How does a protein get a grip on a surface where hydrophobic side chains lie among long, positively charged ones? That is the problem posed by our target, an archaeal plasmid stabilization protein, at a site where a strand runs beside helices and valine and leucine sit among lysines and arginines.

Here is the target: MGYKVQLHTDVSKYLAKLAKDAPKDAERCRDALRELGRDPFTSRSGVDISPWQGEEFDYRIRVGRHRFGYRVDKDEKTVLVDAGRLK

And here is our starting binder, a nanobody: QVQLVESGGGSVQAGGSLRLSCAASGKTSSIKTVGWFRQAPGKEREGVAALLIALNYTYYADSVKGRFTVSLDNAKNTVYLQMNSLKPEDTALYYCAATTEDLLESLEPENWDYWGQGTQVTVSA

Backbone model:
């Protein structure tokens, strides 16, 4: 049983702009975020996850130079991707 | 405050094609993800295809990948499902669905807010 992957509106806007400016990067980001639905906890080939050191997220996923912070609600089986940025 | 009305269902022989339409009305500017579900007799409703509007990103159930295509005509507020190479196991009541959330990968019915009444698709051997 997998997790729902929900994007905050700010992340959707970030990815939409990226799809115009750098479509291959946008594709890679989308594919990596989709993989969080299968397992949001474990780093693996193509899925570079680290715990977030601040309090605003549970984890960070890295996709090339892009970073996404996300939270996991185990009870609701939801990954909420709250922020995306360039490093 | 969003109404969805499906059309285009019917009977077709295996190998045939159909295009379903879903006209959306009401507060449609709040809709972020649209999709199609189906329910065969005696089975649970299952997700078929979805379109995350902001990204123009589509995703599909494994059973229909390569055969079905979801699309959106923004000018008409109409969602389409093109169904090619139809099989008897595609026989079902097809529902249009929508949500106000940006859903990257969810074909689970409980994650969707608005539903149409359904249109029947019957595929004969």

Numbering runs sequentially along each chain, not by an antibody scheme. All the structures and binding effects that follow are computed, and none has been measured.

At the start, the binder's CDR3 loop lies along the target strand, with D102 and L104 making backbone hydrogen bonds to target L7 and V5, respectively. From CDR2, L55 and Y57 rest against the target's helices. Each design mutates the best sequence so far, which we call the parent.

We begin in CDR3. With D102Y+E105D, the predicted affinity of the binder for the target falls sharply. In the parent, D102 hydrogen-bonds to target S12 as well as pairing with the strand, and E105 leans on target R34. The mutant cannot be placed on the target with confidence, so we have no new contacts to read. Tyrosine may be too bulky for the aspartate's spot, but this design cannot separate the two mutations.

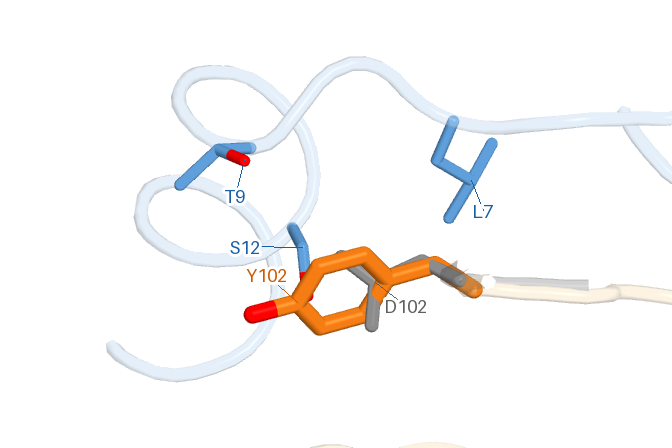
D102Y is shown with the old side chain in gray, the new one in orange, and target L7, T9 and S12 in blue. Only one of the repeated predictions is pictured each time, with dashes for its possible hydrogen bonds; some don't hold up in repeat predictions, and the text doesn't count them.

With L55F in place in CDR2, modelled binding is much weaker than for the parent. The leucine nestles against target L15 and A16, whereas the phenylalanine version finds no reliable binding position. A rigid aromatic ring plausibly needs more room than this patch of helix offers.

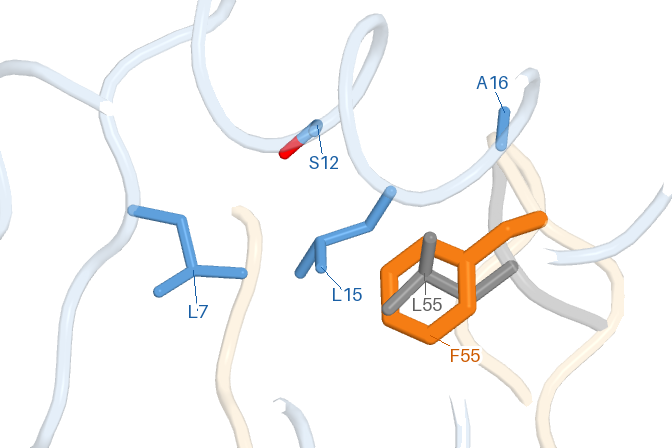
L55F is shown beside target L7, S12, L15 and A16.

Where E101M+D102N is made in CDR3, the computed affinity slips. Methionine still touches target Q6 but gives up the glutamate's salt bridge to target K4. Asparagine keeps the backbone pairing with target L7 and adds a hydrogen bond to that backbone, but loses the one to target S12. Binder N111 also gains a hydrogen bond to target K4. Apparently these new bonds do not repay the loss of two negative charges at a basic site.

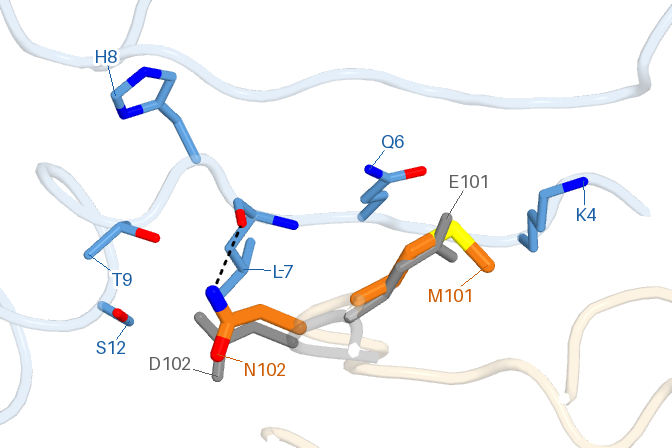
E101M+D102N is shown with target K4, Q6, L7 and S12.

With L103K, also in CDR3, predicted affinity drops steeply. The parent's leucine lies against target K4 and Q6, and with lysine no dependable complex emerges. Leucine can cover the hydrocarbon stem of the target's lysine, while a second lysine would probably repel it.

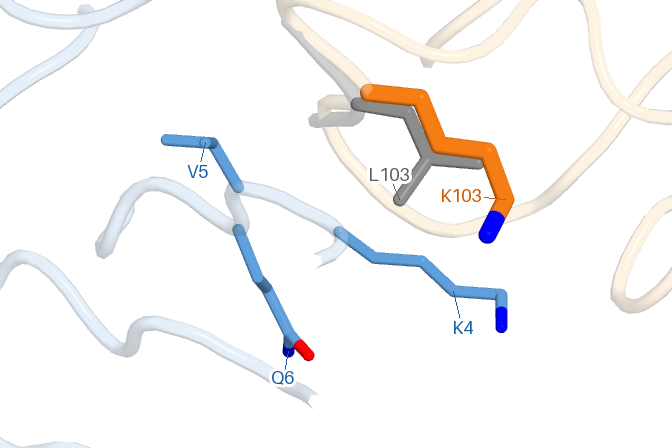
L103K is shown next to target K4, V5 and Q6.

With A54W+Y57V in place in CDR2, binding is expected to be far weaker than for the parent. Binder A54 only grazes target S12 and A16, while Y57 lies against target R30 and hydrogen-bonds to target R34. The mutant's position on the target is uncertain. Tryptophan may crowd the helix, valine may fall short of the arginines, or both.

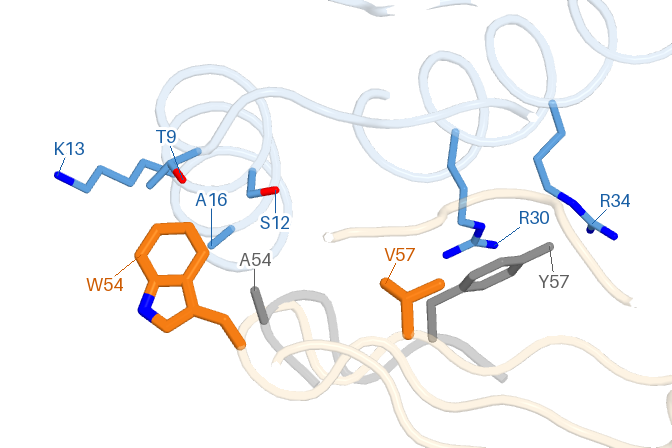
A54W+Y57V is shown with target S12, K13, A16, R30 and R34.

Where D102G is made in CDR3, the modelled affinity slips a long way, and no trustworthy arrangement of the complex remains. Glycine could in principle keep the backbone bond to target L7, but it has no side chain to rest on that residue or to hydrogen-bond with target S12. It may also loosen a loop that has to line up with the strand.

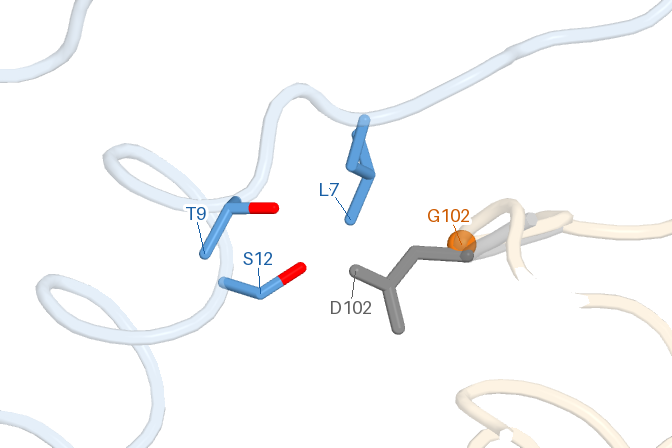
D102G is shown near target L7, T9 and S12.

With A54I in CDR2, the predicted affinity rises. Where alanine hardly reached the helix, isoleucine settles against target S12, K13 and A16, and elsewhere binder E105 gains a salt bridge to target R34. The larger hydrophobic side chain seems to fill space that alanine left empty. This design becomes the parent.

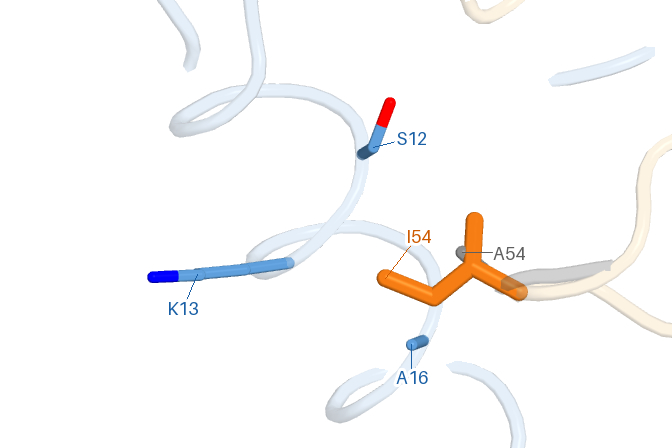
A54I is shown with target S12, K13 and A16.

With K32R+N111D in place, computed binding is stronger than for that parent. In CDR1, K32 had a hydrogen bond to target T9, and the arginine merely brushes target T9 and S12. In CDR3, residue 111 touches target K4 both before and after. A negative charge near that lysine could help, but no salt bridge appears, and we cannot credit either mutation alone. Both are carried forward, joining A54I in the parent.

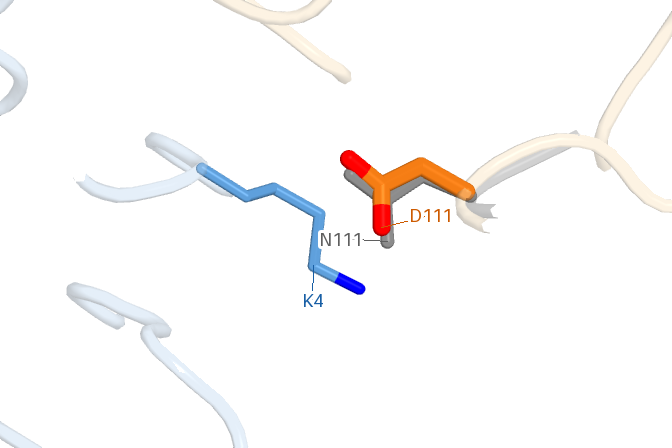
N111D is shown beside target K4.

Where Y57I is made in CDR2, the expected affinity declines severely. The parent's tyrosine lies against target R30 and R34 and hydrogen-bonds to the latter, while the isoleucine version has no clear placement. Hydrophobicity alone seems insufficient here, perhaps because arginines suit a flat ring with a polar tip.

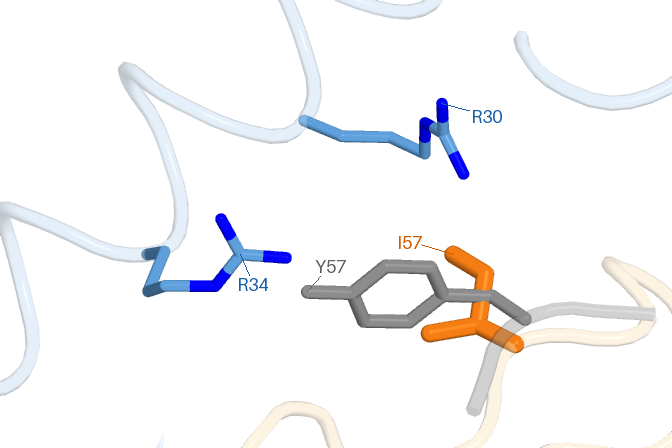
Y57I is shown with target R30 and R34.

With E105D in CDR3, this time on its own, predicted affinity falls. In the current parent, E105 touches target V5, pairs with its backbone and forms a salt bridge to target R34. Aspartate only rests against that arginine. Binder Y57 also loses its packing against target R34, and binder S106 its contact with target K4. The charge is unchanged, so the likely issue is reach, since aspartate is one methylene shorter.

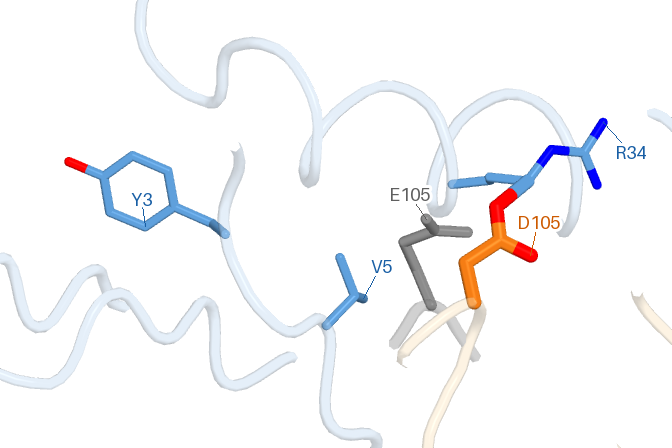
E105D is shown with target Y3, V5 and R34.

With N56S+E105D in place, modelled binding is weaker than for the parent. Position 56 in CDR2 makes no lasting contact with the target as either residue. Aspartate at 105 again gives up the salt bridge to target R34 and the backbone bond to target V5, while binder L104 and S106 lose touch with target L7 and K4, respectively. Since E105D alone is already unfavorable, we can say only that serine does not rescue it.

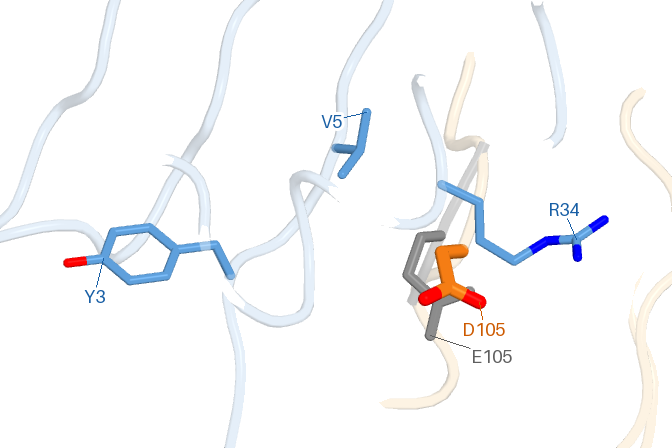
E105D, from the N56S+E105D design, is shown near target Y3, V5 and R34.

Where L52I is made in CDR2, the computed affinity slips. Leucine just skims target L7, and isoleucine has no consistent contact. The larger changes lie elsewhere: binder Y57 stops packing against target R34, binder L104 leaves target R30, and binder E105 loses its backbone bond to target V5. This suggests that L52 helps position its neighbors, and that branching closer to the backbone disturbs them.

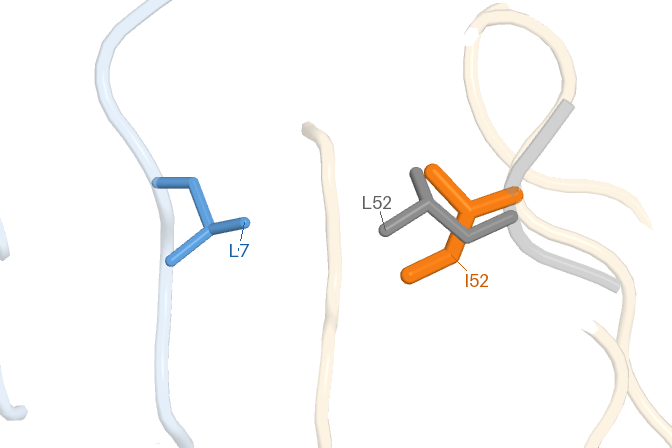
L52I is shown beside target L7.

With E101L+S106T in CDR3, predicted affinity goes down. Leucine, like methionine earlier, keeps the contact with target Q6 but cannot form the salt bridge to target K4. Threonine touches that lysine just as serine did. Binder Y57 and L104 also lose some packing, and E105 its backbone bond. The missing charge is a reasonable suspect, though threonine may contribute.

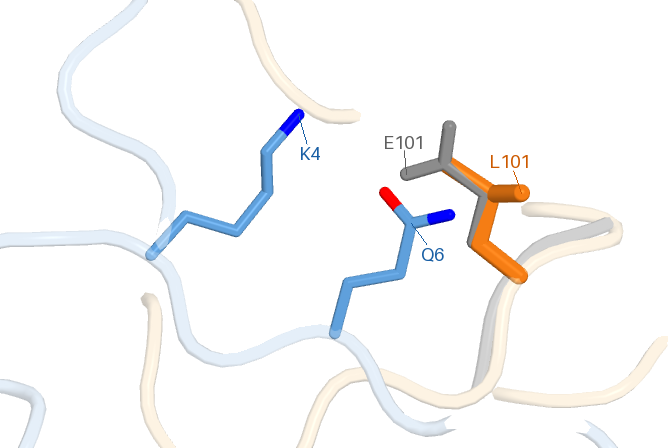
E101L is shown with target K4 and Q6.

With L52I+E101L in place, binding is expected to be weaker than for the parent. The light touch on target L7 and the salt bridge to target K4 both disappear. Binder I54 also loses target S12, and binder Y57 loses both its packing and its hydrogen bond with target R34. Because L52I is unfavorable by itself, the cost of E101L remains unresolved.

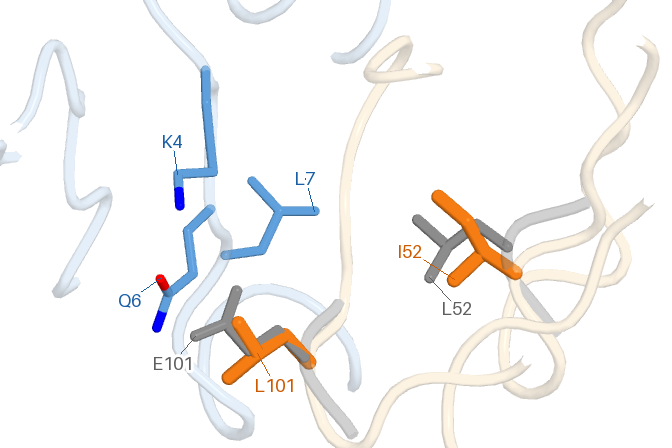
L52I+E101L is shown with target K4, Q6 and L7.

Where I54L is made in CDR2, the modelled affinity declines. Both isomers contact target S12 and K13, so the local contacts do not explain the result. Farther away, binder Y57 loses its packing against target R34 and binder E105 its backbone bond to target V5, hinting that the shape of this side chain affects how the whole binder sits.

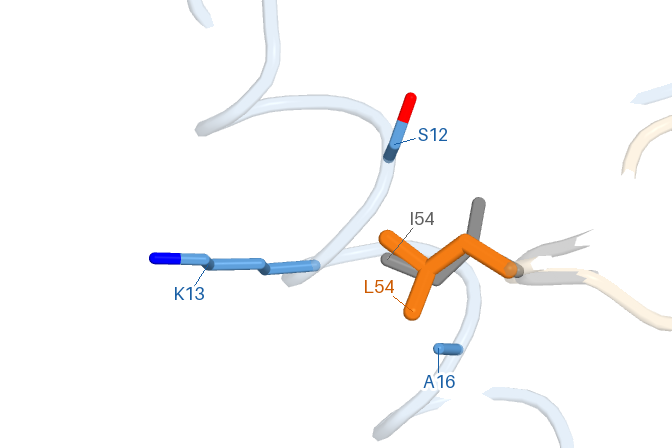
I54L is shown next to target S12, K13 and A16.

With Y57R in CDR2, predicted affinity falls a long way. Arginine does find a salt bridge to target D31, but it brings a positive charge close to target R30 and R34, where tyrosine had offered packing and a hydrogen bond. Repulsion and the lost ring probably outweigh the new ion pair.

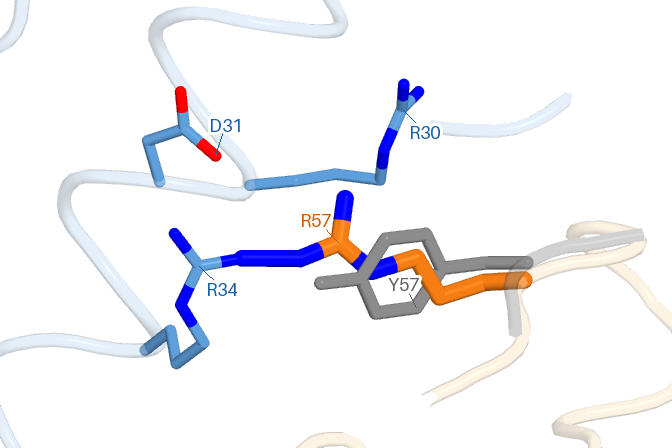
Y57R is shown among target R30, D31 and R34.

With L55G+D111P in place, computed binding is much weaker than for the parent. In CDR2, glycine removes the side chain that covered target L15 and A16. In CDR3, proline replaces the aspartate beside target K4 and constrains the backbone. The resulting complex is too uncertain to interpret, and either mutation could be responsible.

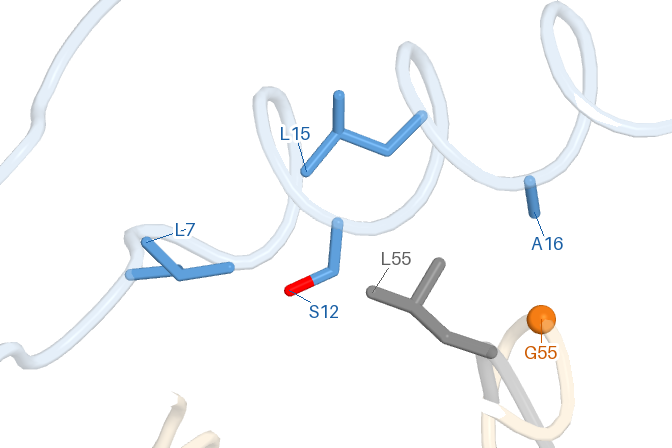
L55G is shown with target L7, S12, L15 and A16.

The best design overall is therefore K32R+A54I+N111D. It is predicted to bind far better than the starting nanobody, although confidence in its modelled interface is only moderate.

Here is its sequence: QVQLVESGGGSVQAGGSLRLSCAASGKTSSIRTVGWFRQAPGKEREGVAALLIILNYTYYADSVKGRFTVSLDNAKNTVYLQMNSLKPEDTALYYCAATTEDLLESLEPEDWDYWGQGTQVTVSA

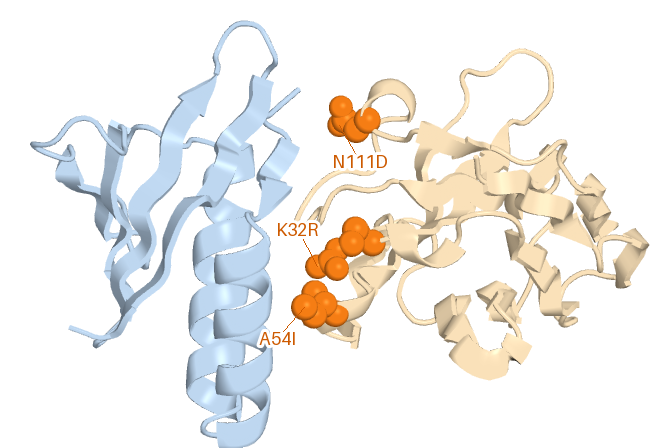
The final complex is shown with the target in pale blue, the binder in pale orange, and the side chains of K32R+A54I+N111D as orange spheres.

So what does this target want from a binder? The predictions favor a CDR3 that pairs its backbone with the target strand through D102, L104 and E105, with L104 tucked between strand and helix. Around that anchor they favor acidic side chains: aspartate at 102 for target S12, glutamate at 105 to reach target R34, and probably glutamate at 101 for target K4, with a nonpolar leucine beside it at 103. Binder R32 and D111 are supported only as a pair.

In CDR2, the predictions favor closely fitted hydrophobic shapes, with isoleucine at 54, leucine at 55 and a supporting leucine at 52, along with tyrosine at 57 against the target's arginines. They argue against positive charge at binder positions 57 and 103, a bulky ring at 55, and smaller side chains at 57, 102 and 105. At 52 and 54, even exchanging leucine and isoleucine is predicted to cost affinity.